Binding a bacterial XRE-family helix-turn-helix domain with an antibody Fv

A surface rich in arginine, glutamate and glutamine poses a chemical problem: water already satisfies its polar groups, so a binder must replace the hydrogen bonds it displaces. The target here, the helix-turn-helix domain of a bacterial XRE-family DNA-binding transcriptional regulator, presented such a surface across its helices and loops. All structures and outcomes below were computed, and none was measured.

Target sequence: MAEVFGKRVREVRHERGWTQEQLAFEAGVKRAYLSEVENGQRNVSLDVVEKLAKALGVGPEALVAE

Starting Fv: VH: EVQLVESGGGLVQPGGSLRLSCAASGFTYSDRSTHWVRQAPGKGLEWVASIQKIVRKIYYADSVKGRFTISADTSKNTAYLQMNSLRAEDTAVYYCARYEVSEDDEPIALGYWGQGTLVTVSS VL: DIQMTQSPSSLSASVGDRVTITCRASQSIGSNLAWYQQKPGKAPKLLIYSASNLRSGVPSRFSGSRSGTDFTLTISSLQPEDFATYYCQQSRSPPRTFGQGTKVEIK

Predicted structure:
């Protein structure tokens, strides 16, 4: 689950054309934390899912579904 | 070697339709979005449309909304721009473009461009 | 929508001159700004990405900088091959708008 979520976040970020630093800034998280999330090293709370989705301009379902 | 090739341009009367294609090659591990950018003769660059395949979001410039449709066929590595209800002000060279990726696999900017295809809308 | 206001629209310069072109974003875009060079009949060429990073193979006489929503492209010593039109583009969000362009002409 953490690996699938992290890969999905990275893919959506790439489609938008954002660096990891840009997404971290927009989502209000540290870049190192986002790196751990994208690499599947963190389980994230619903609050973090919502922050990432809002920053990327998508609904939370885009980050948790195939 | 990465390559983008546009095709489908030509002369068409106002109200007519054309479908542009953007064939991509050398992109083996990328879900990069395709962007369409146009340039009217003697004018600047105008971003027209893009598709984000994973999140299924499509974006258009206001000047083309309702008349143009962007799509993609992943089995052919080809993106399309269907242009309907064409007007004289749509006369332009149409480019397709994709994000270049750094050696750290981070997106940077539109570094890959085709050579363009001319669309002329004239009576 | 994010508007990109580029200035000047054109300038005349001599080989060896220092040239400065500016873009201003209508709202914060962070460093999501690229600069392109275009010569007649050719596709645009990426020069600078993320406001200040040189694309591989671009001469070091080109540089970019950011101050808030103001962005600058500088050519430190203009060369004959640098006479072209330059565009900025914001990449924060669609529509990914371009500036109007700056034509750099020989004086």
């Amino acid at each position: 689950m953490a690996e699938v979520f992290g890969k999905r976040v990275r893919e959506v970020r790439h489609e938008r054309g954002w660096t990891q630093e840009q997404l971290a800034f927009e989502a209000g998280v540290k870049r190192a934390y986002l790196s751990e999330v994208e690499n599947g090293q963190r389980n994230v709370s619903l609050d973090v899912v919502e922050k990432l989705a809002k920053a990327l301009g998508v609904g939370p379902e885009a980050l948790v579904a195939e | 070697e990465v390559q983008l090739v546009e095709s489908g341009g030509g002369l068409v009367q106002p109200g007519g339709s054309l479908r542009l294609s953007c064939a991509a090659s050398g992109f083996t591990y990328s879900d990069r979005s395709t962007h369409w950018v146009r340039q009217a003769p003697g004018k600047g660059l105008e971003w027209v449309a893009s598709i984000q395949k994973i999140v299924r979001k499509i974006y258009y410039a206001d000047s083309v909304k309702g008349r143009f449709t962007i799509s993609a066929d992943t089995s052919k590595n080809t993106a399309y721009l269907q242009m309907n209800s064409l007007r004289a002000e749509d006369t332009a060279v149409y480019y397709c473009a994709r994000y270049e990726v750094s050696e750290d696999d981070e997106p940077i900017a539109l570094g890959y461009w085709g050579q363009g295809t001319l669309v002329t809308v004239s009576s | 929508d994010i508007q990109m206001t580029q200035s000047p629209s054109s300038l005349s310069a001599s080989v060896g001159d220092r040239v400065t072109i500016t873009c201003r974003a209508s709202q914060s875009i962070g460093s999501n700004l690229a600069w392109y060079q275009q010569k007649p009949g050719k596709a645009p060429k990426l020069l600078i990405y993320s406001a200040s990073n040189l694309r591989s193979g671009v001469p070091s006489r080109f540089s970019g900088s950011r101050s808030g929503t103001d962005f600058t492209l500088t050519i430190s010593s203009l060369q004959p091959e640098d006479f072209a039109t330059y565009y900025c583009q914001q990449s924060r969000s669609p529509p990914r708008t371009f500036g109007q362009g700056t034509k750099v002409e020989i004086k």

Numbering is sequential along each chain. Binder residues are marked VH or VL, and unmarked residues belong to the target. Each variant was made from the parent, the best design at that point.

In the starting model, VH CDR1 and CDR2 gathered around Glu15. VH Asp105 and VH Glu106 formed salt bridges with Arg10, the latter also with Arg13, while VH Pro107 lay against His14, Gly17 and Trp18. VL Asn32 hydrogen-bonded to Gln22, and VL Arg92 paired with Glu26.

Carrying VL Ser93Gly, the binder was predicted to bind better, and it became the parent. This CDR3 position only grazed Arg16 before and after, but the VL Ser91 backbone gained a hydrogen bond to Trp18, VL Arg92 settled against Glu26, and VH Tyr99 reached Arg16. Glycine's flexibility may have let its neighbours fit more closely.

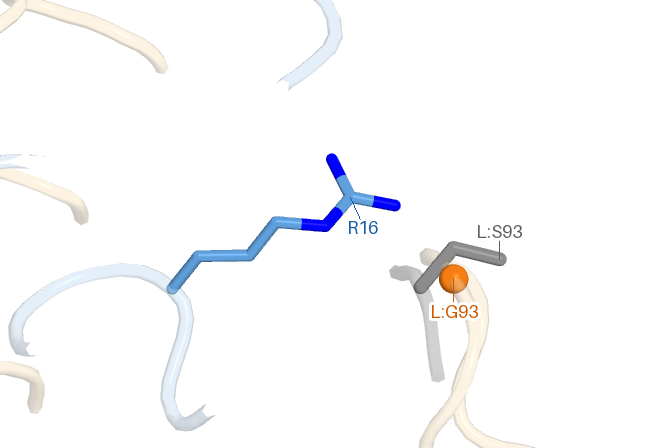
VL Ser93Gly beside Arg16, with the old side chain in gray, the new residue in orange and the target in blue. Only one of the repeated predictions is pictured each time, with dashes for its possible hydrogen bonds; some don't hold up in repeat predictions, and the text doesn't count them.

VH Ile54Leu/VL Asn32Ala/VL Pro94Asp was classed as enhancing predicted affinity, and all three were carried forward. VH Leu54, in CDR2, kept the backbone bond to Glu15 but shifted its packing from Glu11 and Glu15 to Arg8, Glu11 and Val12. VL Ala32, in CDR1, gave up the hydrogen bond to Gln22, which bonded instead to the backbones of VL Ile29 and VL Ser31. VL Asp94, like the proline, scarcely met Arg16. No single substitution could be credited.

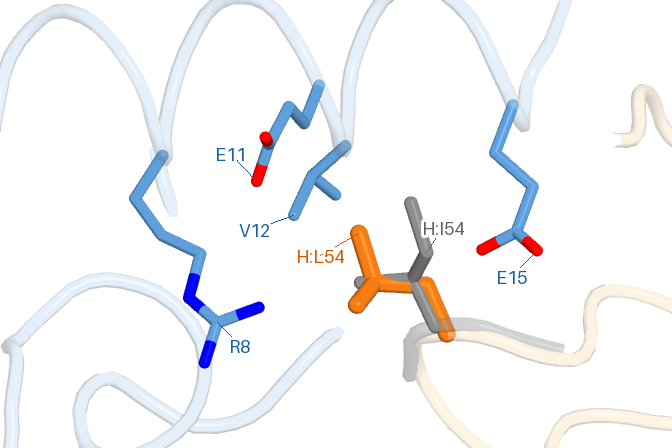
VH Ile54Leu with Arg8, Glu11, Val12 and Glu15.

The computed effect of VH Asp31Ser was neutral, and the parent stayed. Neither residue at this CDR1 position made lasting contact with the target.

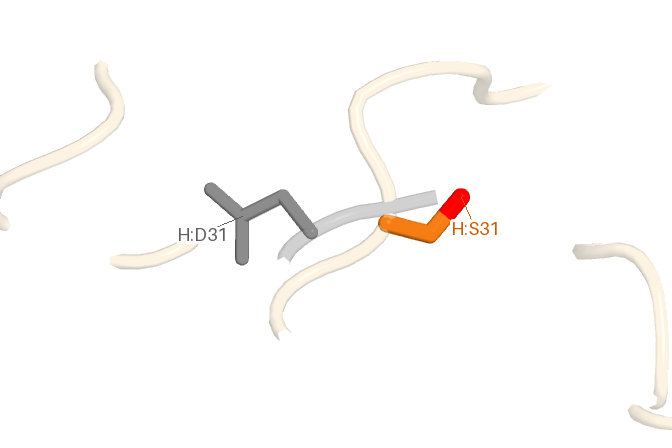
VH Asp31Ser, with no target residue near enough to draw.

With VH Tyr99Trp/VL Ile29Val/VL Ala32Glu, predicted binding was severely impaired. In the parent, VH Tyr99 rested on Gly17 and both VL residues met Gln22. The variant could not be placed reliably on the target, so its contacts were unknown. Crowding by tryptophan or burial of glutamate's charge were possible causes, but neither was isolated.

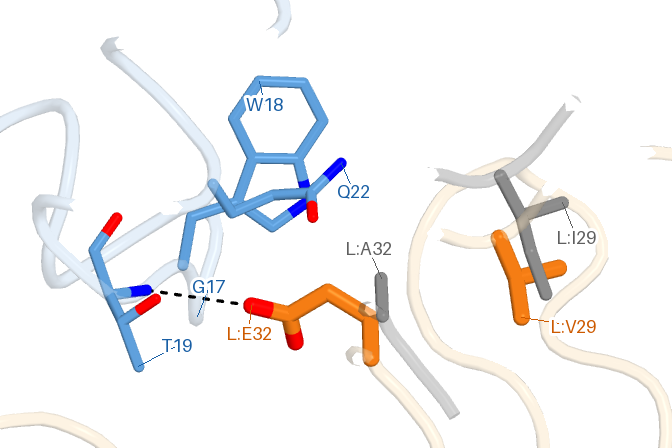
VL Ala32Glu and VL Ile29Val with Gly17, Trp18, Thr19 and Gln22.

VL Ser28Thr was modelled as affinity-neutral and was not kept. Both side chains merely brushed Phe25 from CDR1, so the added methyl group apparently found little to do.

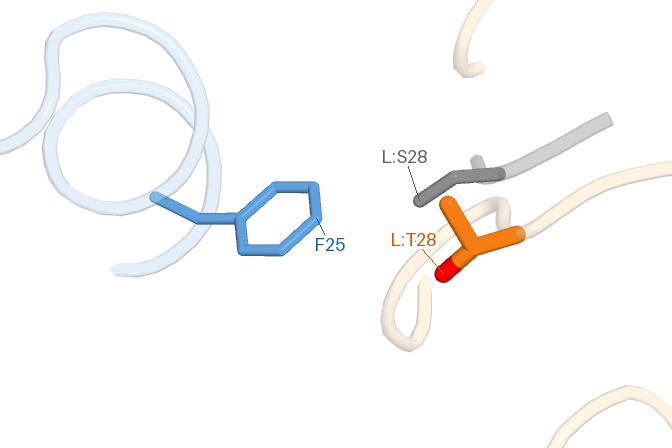
VL Ser28Thr beside Phe25.

VH Val55Tyr was unfavorable for predicted binding. The CDR2 valine had sat against the hydrophobic pair Val12 and Val58, its backbone bonded to Glu15. Tyrosine kept Val12 and gained packing and a hydrogen bond with Arg8, but lost Val58 and the Glu15 bond, while VH Asp105 lost its hold on Arg10. The ring was probably too large for the valine's place.

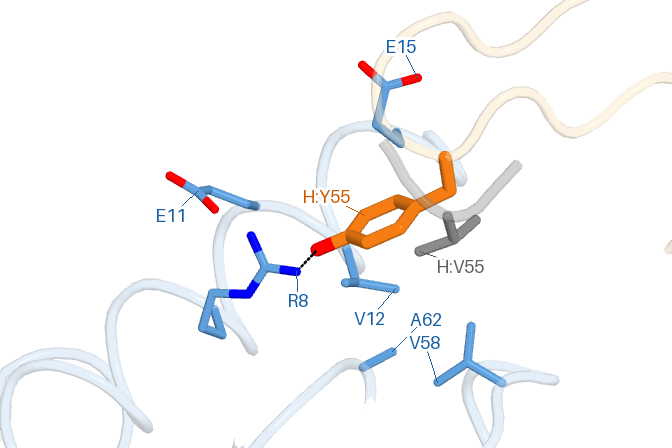
VH Val55Tyr with Arg8, Val12, Glu15 and Val58.

Carrying VL Ser28Gly, the binder was essentially unchanged in predicted binding, and the parent stood. The faint touch on Phe25 disappeared, as did the VL Ser31 backbone bond to Gln22, while VH Ser33 came against Glu15. As with threonine, this suggested that the side chain here mattered little.

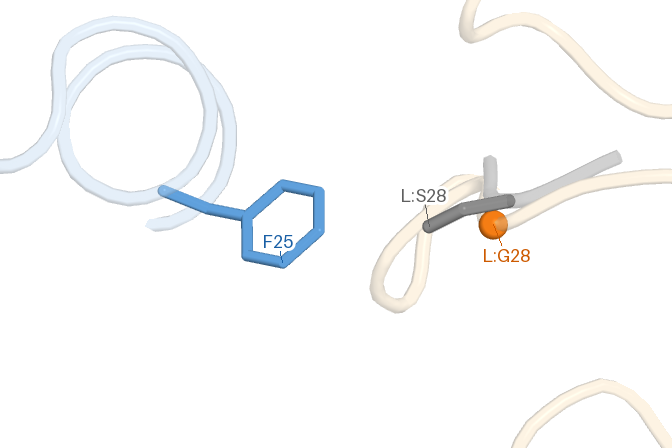
VL Ser28Gly beside Phe25.

VH Glu106Ser was computed to reduce affinity. From CDR3, glutamate had bridged Arg10 and Arg13 and hydrogen-bonded to the Gln20 backbone. Serine only skimmed Arg13 and His14, and VH Asp105 lost its backbone bond to Arg10. This basic patch seemed to need the charge and reach that serine lacks.

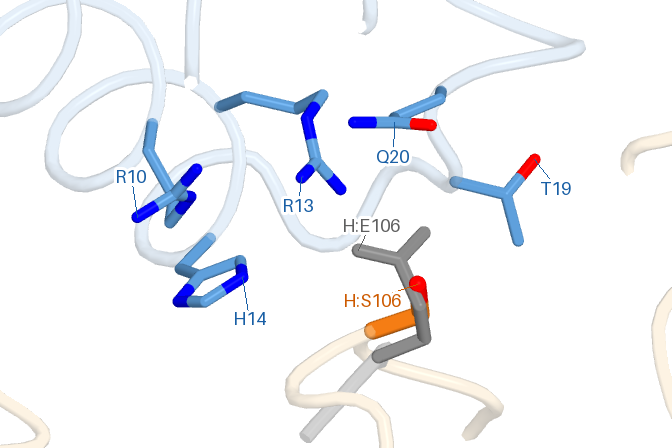
VH Glu106Ser with Arg10, Arg13, His14 and Gln20.

VL Gly30Asn had a favorable predicted effect and joined the parent. Glycine had hardly reached Gln22 or Phe25, whereas asparagine hydrogen-bonded to the first and lay against the second. The backbone bonds from VL Ile29 and VL Ser31 to Gln22 were lost, while VH Tyr59 gained a bond to Arg16 and VH Ser33 closed on Glu15. A small amide plausibly suited this spot by serving both a polar and an aromatic neighbour.

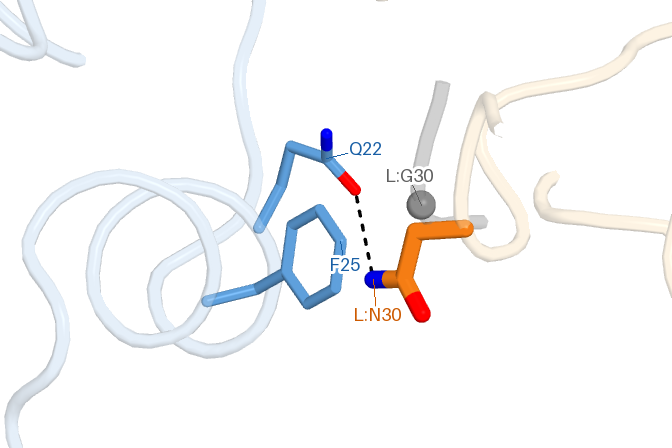
VL Gly30Asn with Gln22 and Phe25.

With VH Lys53Ile/VH Ile58Thr/VL Ile29Val, modelled binding was about the same, and none was retained. VH position 53 bonded to Glu15 through its backbone, which isoleucine could do as well as lysine. VH position 58 had no steady contact either way, and VL position 29 stayed at the fringe of Gln22.

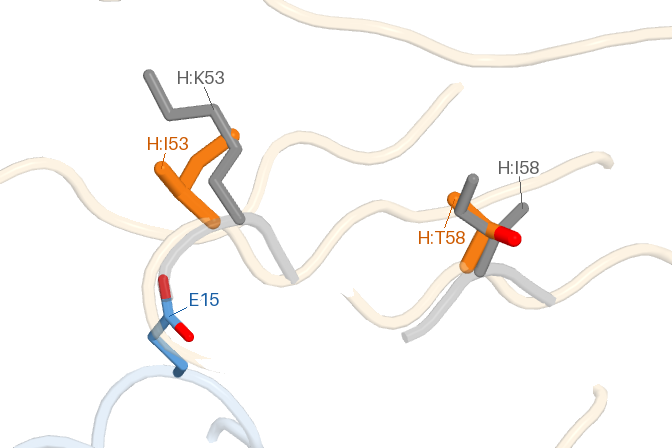
VH Lys53Ile and VH Ile58Thr with Glu15.

VL Arg92Tyr was predicted to reduce affinity greatly. Tyrosine still lay against Glu26 and hydrogen-bonded to it, but the salt bridge from CDR3 was gone. So were the bonds from VL Asn30 to Gln22 and VH Tyr59 to Arg16. A neutral hydroxyl appeared to be a poor replacement for a positive charge beside this carboxylate.

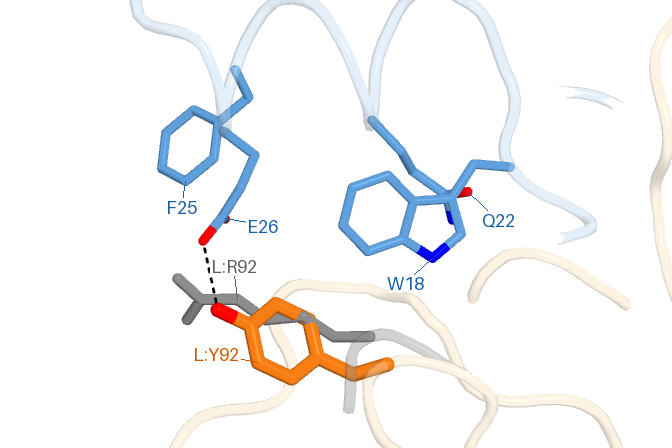
VL Arg92Tyr with Trp18, Gln22, Phe25 and Glu26.

The modelled effect of VH Gln52Met was unfavorable. Methionine preserved this CDR2 position's contact with Glu15 and extended to Arg16, while VH Tyr59 lost its bond to that arginine. The same bond had vanished in a neutral variant, so its loss was an incomplete explanation. These charged surroundings may prefer a neutral polar side chain.

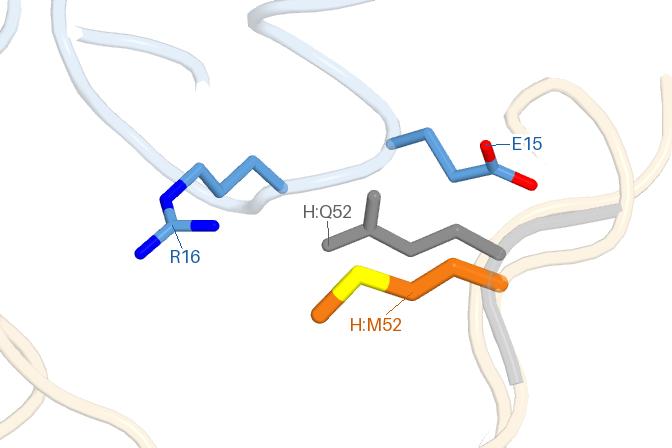
VH Gln52Met with Glu15 and Arg16.

Carrying VL Asp94Phe, the binder was about unchanged in computed binding, so aspartate stayed. In this parent, the CDR3 aspartate formed a salt bridge with Arg16. Phenylalanine packed against that arginine instead, as did VH Tyr99, and VL Arg96 no longer held its positive charge close to it. These gains may have offset the lost ion pair.

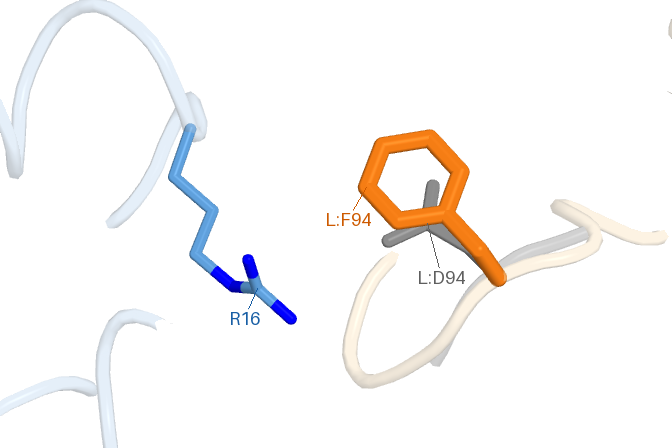
VL Asp94Phe beside Arg16.

VH Gln52Arg/VH Lys53His/VL Ala32Asn was classed as reducing predicted affinity. VH Arg52 bonded to the Leu56 backbone but brought a positive charge near Arg16. VH His53 kept the backbone bond to Glu15, and VL Asn32 regained its bond to Gln22. Elsewhere, VH Lys57 lost its bond to Gly57 and VH Tyr59 its bond to Arg16. Repulsion was a plausible cause, though the substitutions were not tested separately.

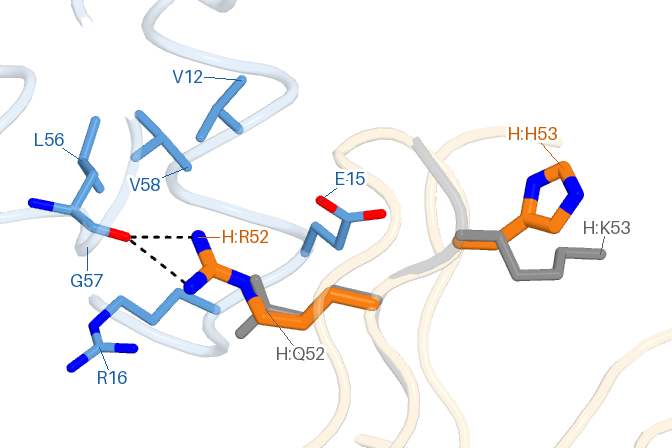
VH Gln52Arg and VH Lys53His with Glu15, Arg16, Leu56 and Gly57.

VH Val101Ile was neutral for predicted binding and was not adopted. Despite lying in CDR3, neither side chain steadily engaged the target.

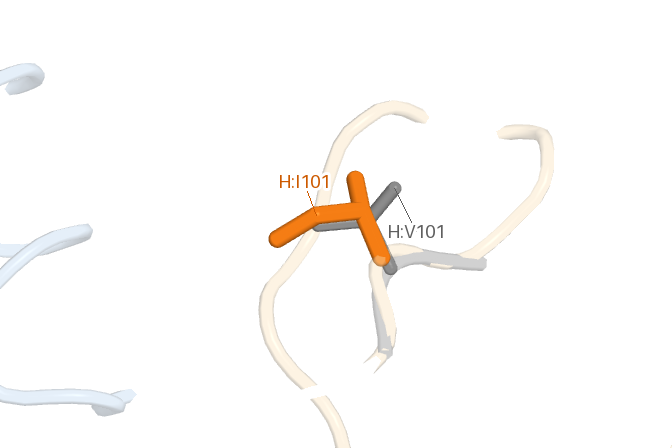
VH Val101Ile, with no target residue near enough to draw.

With VL Arg96Leu, modelled binding was impaired. The CDR3 arginine had hydrogen-bonded to the Arg16 backbone despite their like charges, whereas leucine made no lasting contact. VH Tyr99 and the VL Arg92 backbone gained contacts with Arg16, and VH Tyr59 lost its own. The arginine's hydrogen bond was probably worth more than the repulsion cost.

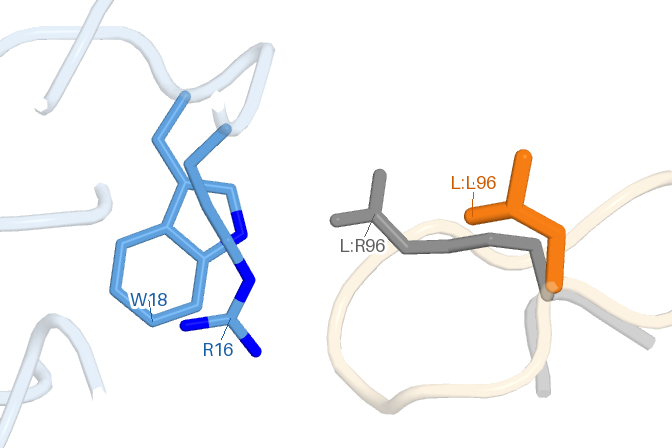
VL Arg96Leu with Arg16 and Trp18.

VH Arg32Lys was computed to be affinity-neutral, leaving the parent in place. The CDR1 arginine had leaned on Glu15, while lysine only grazed His14 and Glu15, suggesting that this packing contributed little.

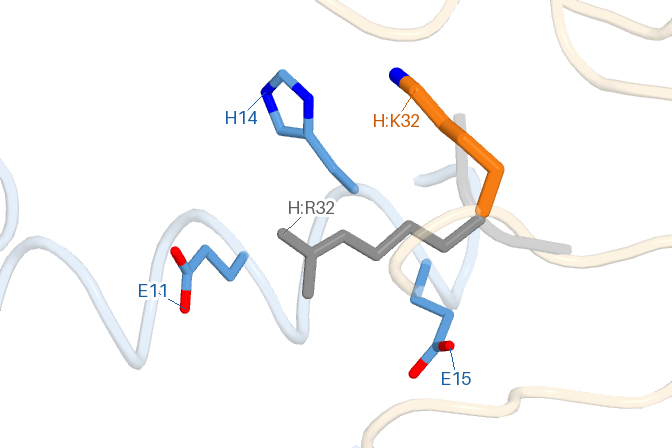
VH Arg32Lys with Glu11, His14 and Glu15.

The best design overall carried VH Ile54Leu and VL Gly30Asn/Asn32Ala/Ser93Gly/Pro94Asp. It was predicted to bind far better than the starting Fv, with a confidently modelled interface.

Final Fv: VH: EVQLVESGGGLVQPGGSLRLSCAASGFTYSDRSTHWVRQAPGKGLEWVASIQKLVRKIYYADSVKGRFTISADTSKNTAYLQMNSLRAEDTAVYYCARYEVSEDDEPIALGYWGQGTLVTVSS VL: DIQMTQSPSSLSASVGDRVTITCRASQSINSALAWYQQKPGKAPKLLIYSASNLRSGVPSRFSGSRSGTDFTLTISSLQPEDFATYYCQQSRGDPRTFGQGTKVEIK

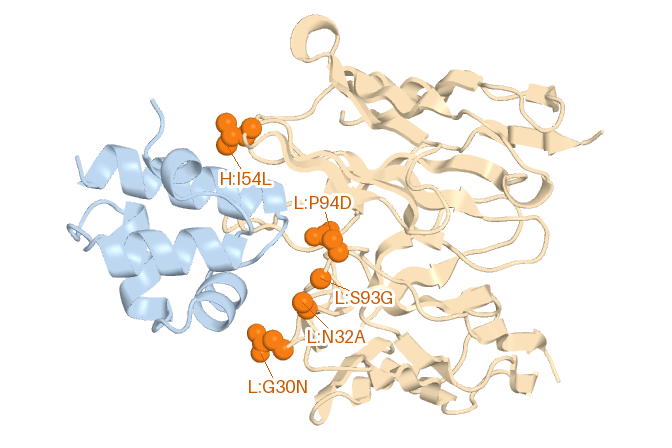
The final complex, with the target in pale blue, the binder in pale orange and side chains changed from the start as orange spheres.

Taken together, the predictions favored matched charges: glutamate at VH 106, alongside VH Asp105, for the Arg10 and Arg13 patch, and arginine at VL 92 for Glu26. Around Glu15 and Arg16, they favored backbone hydrogen bonds from VH CDR2, neutral polar glutamine at VH 52, and arginine at VL 96 to reach the target backbone. Compact valine at VH 55 suited Val12 and Val58, asparagine at VL 30 suited Gln22 and Phe25, and glycine was preferred to serine at VL 93. VH Tyr99 and VH Pro107 covered the Gly17 loop, though neither was varied alone. VH Leu54, VL Ala32 and VL Asp94 were supported only as a group, and VL 94 also accepted an aromatic ring. The predictions argued against removing the charge at VH 106 or VL 92, putting a bulky ring at VH 55, or placing hydrophobic residues at VH 52 or VL 96, and more tentatively against a positive charge at VH 52.